# Fitting an antibody to a RusA endonuclease

An aspartate in a loop, two positions from a lysine, marks this site on a bacterial RusA family crossover junction endodeoxyribonuclease. Hydrophobic residues and a helix bearing glutamines and an arginine complete the surface.

Target sequence: MLPFEFIVTGSPVSLQTNNRTLLQNWKAKVRQAALDRLPVGASPIITPVRVIIAHYYKRQPPDIDNIIKPIIDGLNLVVYADDKQVTDLIVKRRNLKSLVNVQTIPAIIAQAFANDEPFVYVKIDVASEPFEL

Starting antibody Fv: VH: EVQLQESGPSLVKPSQTLSLTCSVTGDSVTNGAWSWIRKFPGNKLEYMGYITLSGSTYYHPSLKSRISITRDTSKNQYYLQLNSVTTEDTATYYCASALGTVWGAGTTVTVSS VL: DIVLTQSPATLSVTPGDSVSLSCRASQSVVIDLHWYQQKSHESPRLLIKYRKTRQSGIPSRFSGSGSGTDFTLSINSVETEDFGMYFCQQFDDDHSTFGGGTKLEIK

The predicted pose of the binder on its target:
């Protein structure tokens, strides 16, 4: 059932936060967003995966590397069986204020983009071939 | 269809090591995360721990000093070892997938002199 | 450890009644709360995962709700096959515990 795509509304929480409750809530929000999109009866993926994370922000985003682990961990045993299956990772950050007159908007992003609030796009896909750079 | 079957002794003496085997059929043991769960007299359940797809293990904190969960890919089995048992370890032991979607039938183990 | 307290311990009902079973966590588990049924002489069966996601094959009369510390399993119009034990479970990376159970029995 790859590729698997979903949106998490709101701003991601940095791995470096001192607020453990905030981090726990964010991980659960990621998990819930994935659960809302999974087919009934879907089992976690057991093969290597590529994960794409794109943070669409308005103001003062966290450092891009600090948003990774909470999202990856939130999907463990939900989308994939073991977070060690994540062999390929692409992380992007996009300023919503800089996105005007865009002619091609993926359907999954269109509604979240129209709301003009921060969100995170997540895609889980088949891992790249071993020598594909 | 994945099926799980527990095997091992029904009686173990105090201070010995309890060793149980879970045989997995219908899929490879490396294609899942697998747990051990026990039910005490009085209907109390305890999640003892699990082994991940990659072989990492996670254990209940109260058992961490005496529990081991391992697997053998060639036999398509995974195992529970529980050291230094007492009568309080008397329970029905279940193997199950880590998410609880598949369960074995359970095996009752009594710890007694 | 996170302690899960289920109430009531026993619930006696007539088939056709609608019931709610409570699970309270000693600290927030956010959405990481699961529900199991265990009938006499059977292994546990997962009903609901992540507070509200029904497993494949589970009748729609079962539903779950709640978040944080307070969770509810609802059975709309109890059927005779529904009698047995019900357990809640929290499961996150390093910690998994079960509640003490609620026995659903015929009045």
């Amino acid at each position: 059932m790859l590729p698997f795509e979903f949106i998490v509304t709101g701003s991601p929480v940095s791995l470096q936060t001192n607020n453990r409750t905030l981090l726990q809530n964010w991980k659960a929000k990621v998990r819930q967003a994935a659960l809302d999109r999974l087919p009934v009866g879907a089992s976690p993926i057991i093969t290597p995966v590529r994960v794409i994370i794109a943070h669409y922000y308005k103001r003062q985003p966290p450092d891009i590397d600090n948003i990774i682990k909470p999202i990856i961990d939130g999907l463990n045993l939900v989308v994939y069986a073991d977070d060690k299956q994540v062999t390929d990772l692409i992380v992007k950050r996009r300023n919503l204020k800089s996105l005007v007159n865009v002619q091609t908007i993926p359907a999954i992003i269109a509604q979240a983009f129209a709301n003009d609030e921060p969100f995170v796009y997540v895609k889980i896909d088949v891992a790249s071939e071993p020598f594909e750079l | 269809e994945v099926q799980l079957q527990e095997s091992g002794p029904s009686l173990v003496k105090p201070s010995q090591t309890l060793s149980l085997t879970c045989s997995v059929t219908g899929d490879s043991v490396t294609n899942g995360a697998w747990s051990w769960i026990r039910k005490f007299p009085g209907n109390k359940l305890e999640y003892m721990g699990y082994i991940t797809l990659s072989g990492s293990t996670y254990y209940h904190p109260s058992l961490k000093s005496r529990i081991s969960i391992t697997r053998d890919t060639s036999k398509n089995q995974y195992y529970l070892q529980l050291n230094s048992v007492t009568t309080e370890d008397t329970a029905t032991y279940y193997c199950a997938s880590a998410l609880g979607t598949v369960w074995g039938a359970g095996t009752t183990v009594t710890v007694s002199s | 450890d996170i302690v899960l307290t289920q109430s009531p311990a026993t619930l006696s009902v007539t088939p056709g009644d609608s019931v709610s079973l409570s699970c309270r966590a000693s600290q927030s588990v956010v959405i990481d709360l699961h529900w199991y049924q265990q009938k006499s002489h059977e292994s546990p069966r997962l009903l609901i995962k992540y507070r509200k996601t029904r497993q494949s094959g589970i009748p729609s009369r079962f539903s779950g709700s709640g978040s944080g510390t307070d969770f509810t399993l609802s059975i709309n119009s109890v059927e005779t096959e529904d009698f047995g034990m019900y357990f809640c479970q929290q499961f996150d990376d390093d910690h998994s515990t079960f509640g003490g159970g609620t026995k659903l029995e015929i009045k």

All structures and changes in binding here are computed, not measured. Numbering runs sequentially along each chain. Binder residues carry the label VH or VL, and each design is built on and compared with the current lead, initially the starting Fv.

## The acidic loop and the helix

What happens with VH S54R and VL S28P?

Prediction: binding is greatly reduced. VH S54 hydrogen-bonds to target D82 through both backbone and side chain and rests against target K84, while the VL S28 backbone bonds to target Q24. The variant has no reliable placement on the target. Arginine may crowd the loop, or proline may distort CDR-L1.

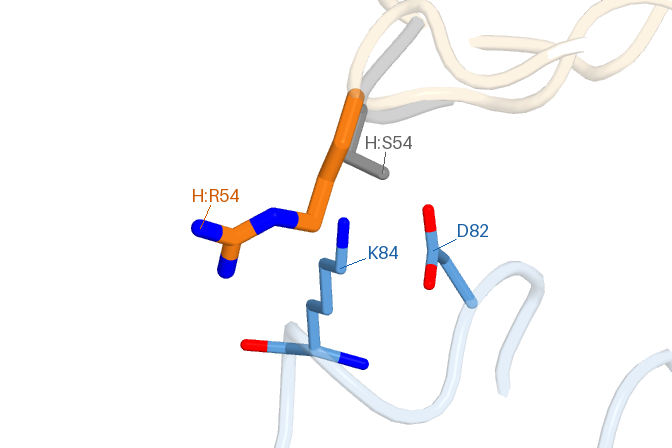
VH S54R overlaid on the earlier pose near target D82 and K84, with the old side chain gray, the new one orange and target residues blue. In every panel, a dashed line is a polar contact in that particular model; the text follows the consensus of the predictions, so the two can differ.

How does VL V30A/R51H fare?

Prediction: a gain. VL V30 lies against target Q24 and A28, whereas alanine touches only Q24, and VL H51 keeps the arginine's hydrogen bond to target Q32. VL S28 adds a second bond to target Q24, perhaps because the smaller neighbor lets the loop settle. Either swap could be responsible, and both enter the current lead.

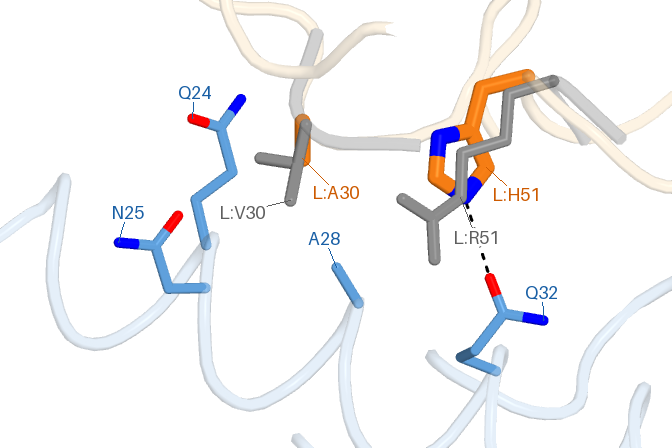
VL V30A/R51H with target Q24, N25, A28 and Q32.

## The hydrophobic patch and its rim

What follows from VH L99F and VL D32W?

Prediction: a large loss, with no dependable pose. In the current lead, VH L99 contacts target L77 and VL D32 forms a salt bridge with target R31. Tryptophan cannot supply that charge, and either new ring may be too bulky.

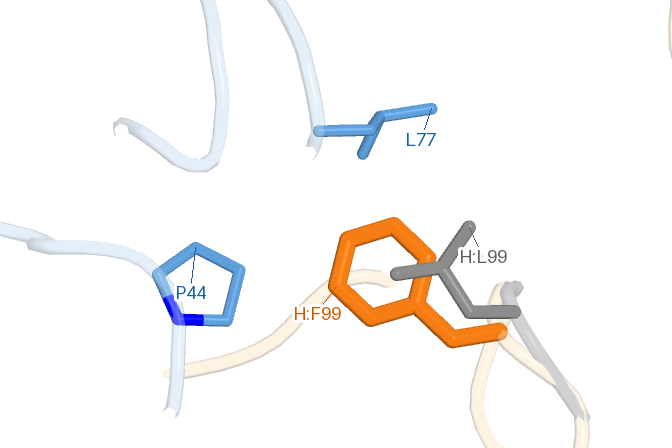
VH L99F superimposed on the earlier pose beside target P44 and L77.

What is the effect of VL I31R/F91Y?

Prediction: strongly negative. VL I31 nestles against target A28, R31 and Q32, and VL F91 against target L77. The variant's position is uncertain, but it plausibly brings a positive charge beside target R31 and a hydroxyl into a nonpolar contact.

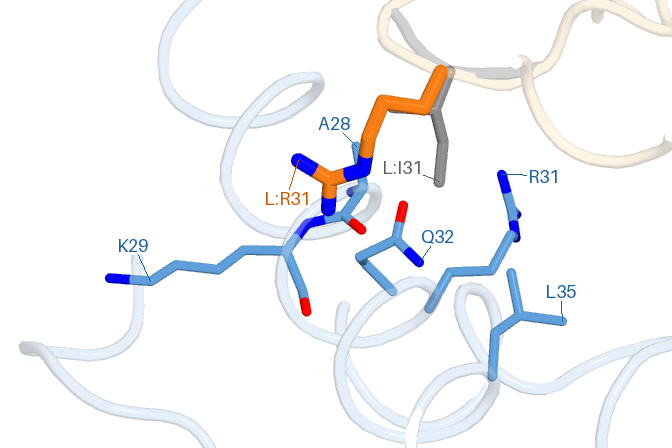
VL I31R on the earlier pose, with target A28, K29, R31, Q32 and L35.

Where do VH Y50N and VL Y50E take the design?

Prediction: binding is reduced. VL Y50 lies across target R31, L35 and V78, while VH Y50 only grazes target L77. The variant binds in a different pose, with VH N50 bonding to the backbone of target K97 and VL E50 brushing target R93. Losing the rings may remove an anchor for the original orientation.

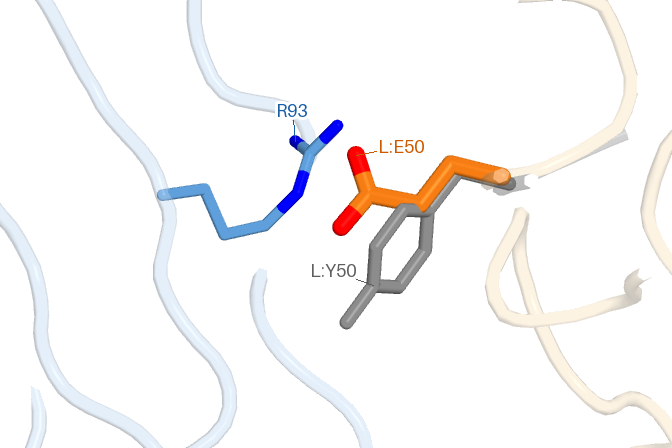
VL Y50E near target R93, with the old binder superimposed on the new pose.

## The light-chain edge and CDR-H2

What comes of VL S28L/D93L?

Prediction: the pair is harmless, leaving binding about unchanged. VL L28 gives up serine's side-chain bond to target Q24, keeps the backbone bond and leans on target T21 and Q24. VL L93 meets target D73 and N76, where aspartate only skimmed D73, and VL A30 loses touch with target Q24. Gains and losses may cancel, and the current lead stays.

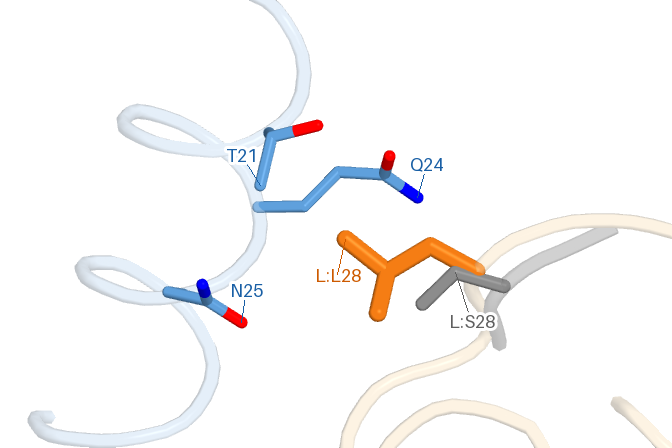
VL S28L beside target T21, Q24 and N25.

How does binding respond to VH S54D and VL Y50H?

Prediction: it is sharply reduced, and no trustworthy pose emerges. Aspartate puts a negative charge where serine bonded to the negative target D82. Histidine is smaller and more polar than tyrosine, so it may cover target R31, L35 and V78 less well.

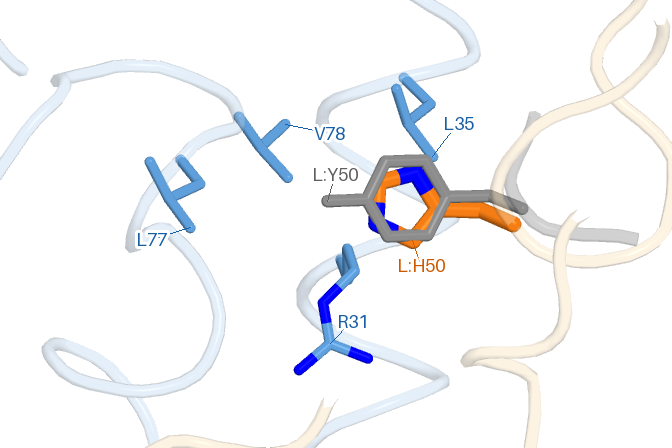
VL Y50H with target R31, L35, L77 and V78.

What about VH Y50V with VL S28Y?

Prediction: very harmful. VL Y28 lies against target T21, Q24 and N25, trading the bonds to Q24 for bonds to target R20 and N25. VH V50 makes no lasting contact, VH L99 picks up target P44, and VL A30 leaves target Q24. These contacts do not explain so large a loss, though VH Y50 might help support the binder's own loops.

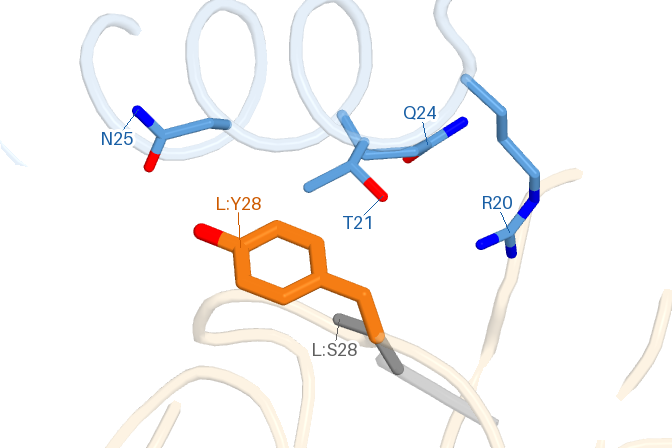
VL S28Y among target R20, T21, Q24 and N25.

What do VH L53F and VL S56I do?

Prediction: the effect is strongly negative, leaving the pose unresolved. VH L53 fits among target I46, A81, D82 and Q85, whereas VL S56 merely skirts target V40 and G41. The more enclosed leucine is the likelier trouble spot, since a rigid ring may not fit its space.

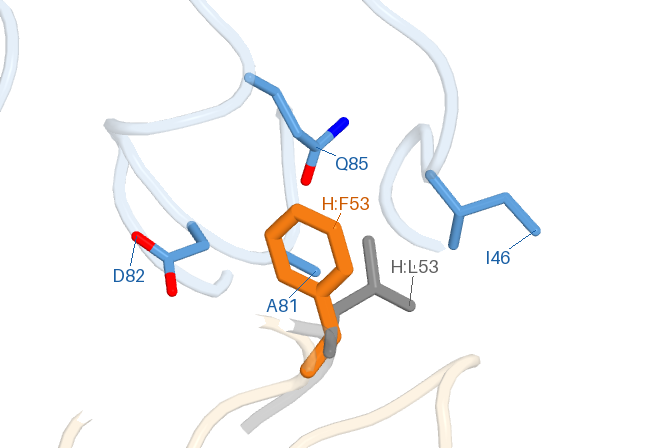
VH L53F with target I46, A81, D82 and Q85.

## Across both chains

How do VH S54T and VL Y50L compare with the current lead?

Prediction: a steep loss, without a credible pose. Threonine keeps a hydroxyl for target D82 but adds a methyl branch. Leucine stays hydrophobic but lacks the flat face that tyrosine offers target R31, L35 and V78. Shape may matter at either position, beyond chemical class.

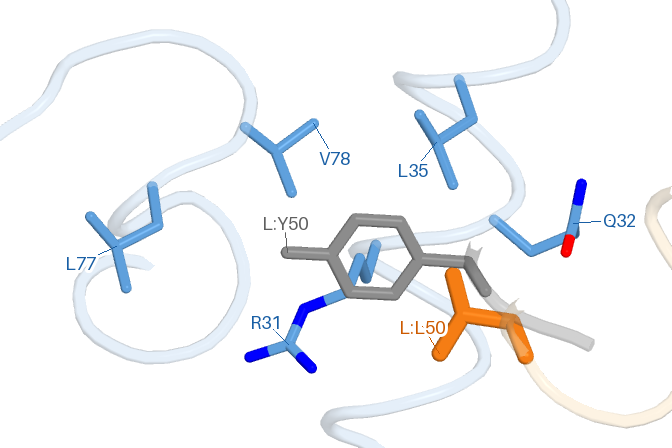
VL Y50L beside target R31, Q32, L35, L77 and V78.

What results from VH N31L and VL Y50N?

Prediction: binding is much reduced, and the Fv cannot be placed with confidence. VH N31 touches target I46, which leucine might be expected to suit. Asparagine at VL 50, however, is small and polar, a likely poor substitute for a ring against target L35 and V78.

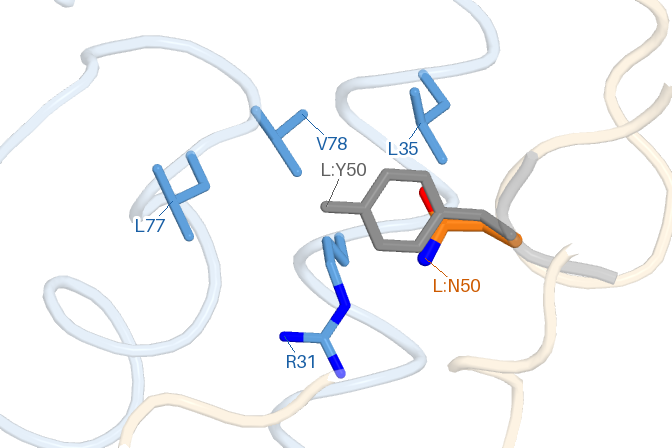
VL Y50N near target R31, L35, L77 and V78.

How does the design take VH L99H and VL I31V?

Prediction: the swaps together are very harmful, and the pose is in doubt. Histidine brings polarity to the leucine contact with target L77. Valine shortens the side chain that meets target A28, R31 and Q32. Either could loosen the packing.

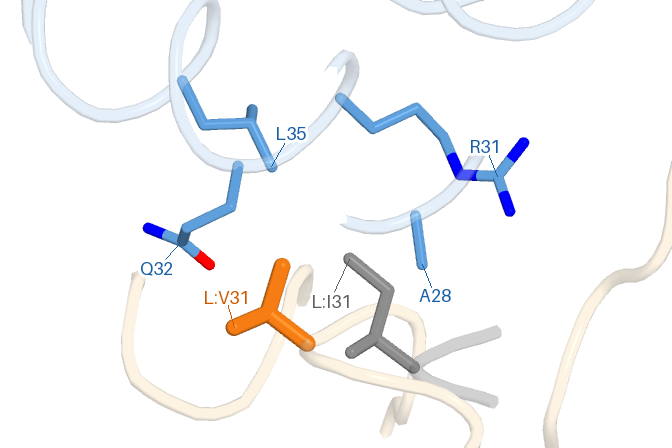
VL I31V with target A28, R31, Q32 and L35.

What does VH S54Y/L99F yield?

Prediction: a major loss, with no settled binding mode. Tyrosine holds its hydroxyl much farther from the backbone than serine, probably spoiling the bonds to target D82. Phenylalanine replaces the leucine on target L77, as in an earlier losing pair, so the blame cannot be divided.

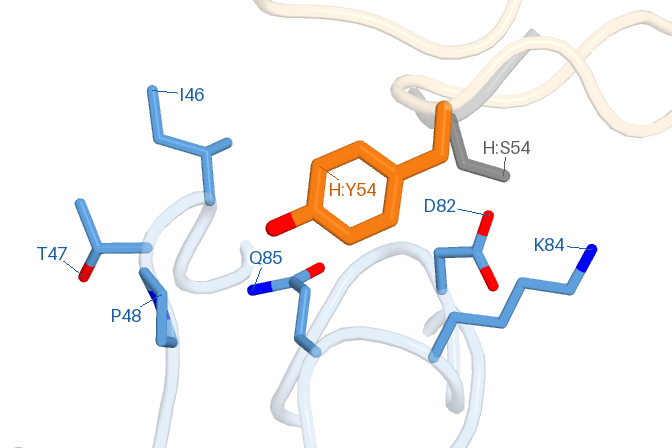
VH S54Y with target I46, T47, P48, D82, K84 and Q85.

And VH S54K with VL I31N?

Prediction: the effect is heavily negative, and no pose is convincing. Lysine could in principle pair with target D82, but it is long and would sit near the positive target K84. Asparagine removes the hydrophobic side chain from target A28, R31 and Q32.

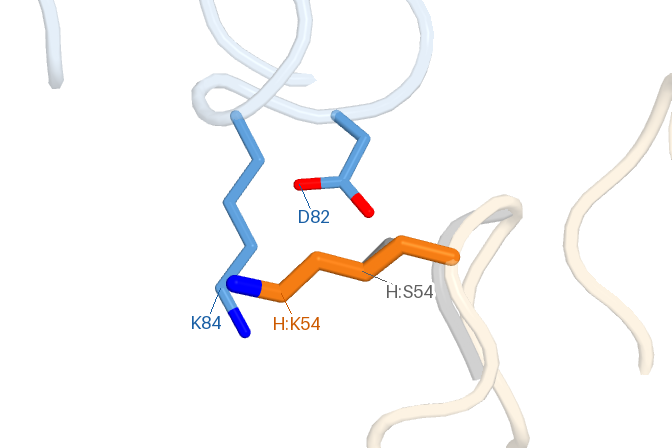
VH S54K overlaid on the earlier pose next to target D82 and K84.

## Around the lysine and the glutamine

What changes with VH S56D and VL D94K?

Prediction: binding is improved. The hydrogen bond from VH S56 to target K84 becomes a salt bridge, while VL 94 has no stable target contact before or after. The new charge pair is the likeliest cause, although an indirect contribution from the lysine is possible. Both swaps join the current lead.

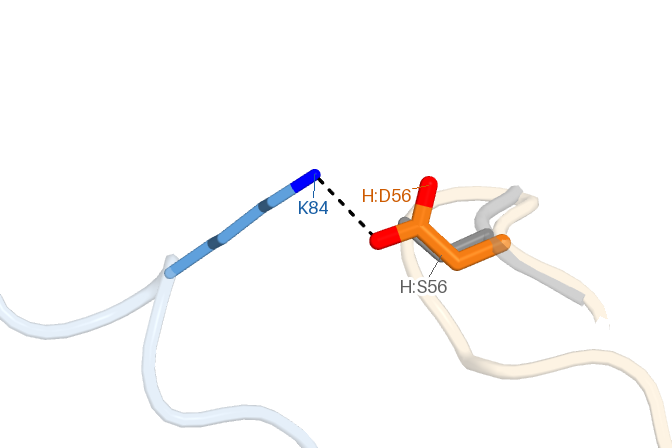
VH S56D with target K84.

What is the outcome of VH G32Q and VL A30V?

Prediction: a loss. VH 32 makes no persistent target contact as either residue. Valine at VL 30 regains target A28 alongside Q24, but VL S28 loses its side-chain bond to target Q24. This mirrors the earlier swap to alanine and suggests a preference for a small residue, though replacing the glycine could also strain CDR-H1. The current lead stands.

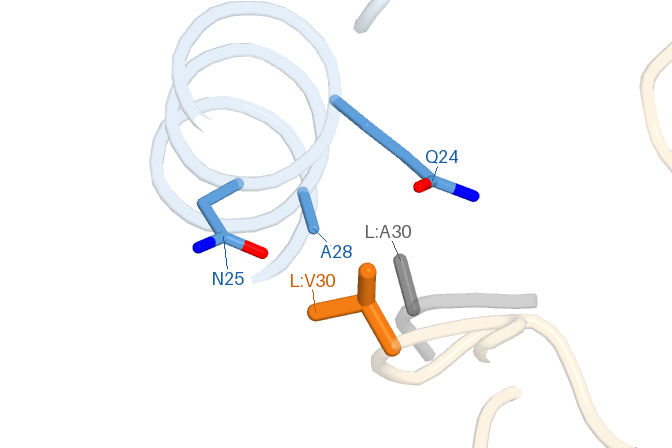
VL A30V beside target Q24, N25 and A28.

## What the target asks of a binder

The best design carries VH S56D and VL V30A/R51H/D94K. Its predicted binding is greatly improved over the start, and its modelled interface is confident.

Final sequence: VH: EVQLQESGPSLVKPSQTLSLTCSVTGDSVTNGAWSWIRKFPGNKLEYMGYITLSGDTYYHPSLKSRISITRDTSKNQYYLQLNSVTTEDTATYYCASALGTVWGAGTTVTVSS VL: DIVLTQSPATLSVTPGDSVSLSCRASQSVAIDLHWYQQKSHESPRLLIKYHKTRQSGIPSRFSGSGSGTDFTLSINSVETEDFGMYFCQQFDDKHSTFGGGTKLEIK

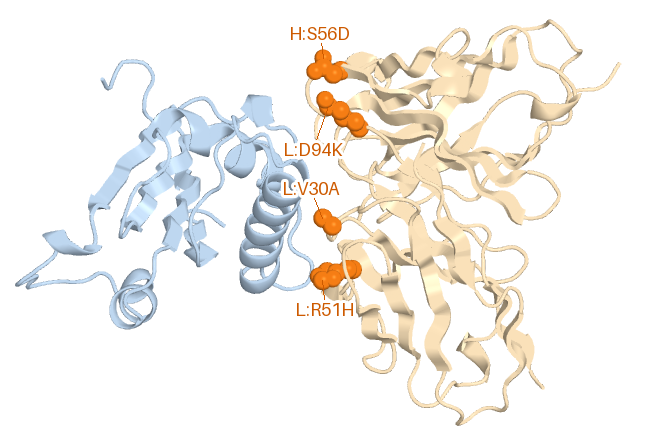
The whole final complex, with the target pale blue, the binder pale orange and side chains that differ from the start as orange spheres.

At the target's acidic loop, the predictions favor small hydroxyl residues, VH T52 and S54, bonding to target D82. Beside them, VH D56 pairs with target K84, and VH L53 fills the space by target I46 and A81.

Along the helix, they favor aromatic VL Y50 across target R31, L35 and V78, hydrophobic VL I31 beside it, and acidic VL D32 opposite target R31. Small VL A30 accompanies the bonds from VL S28 to target Q24, and VL H51 bonds to target Q32. Nearby, VL F91 covers target L77 and VL D93 bonds to target N76.

The predictions argue against replacing VH S54, VL I31 or VL Y50, and against rings at VH 53 or 99. Every swap came with a partner, so these cautions apply to no single residue with certainty. Overall, the models favor preserving the close-fitting contacts and making modest changes of size and charge around them.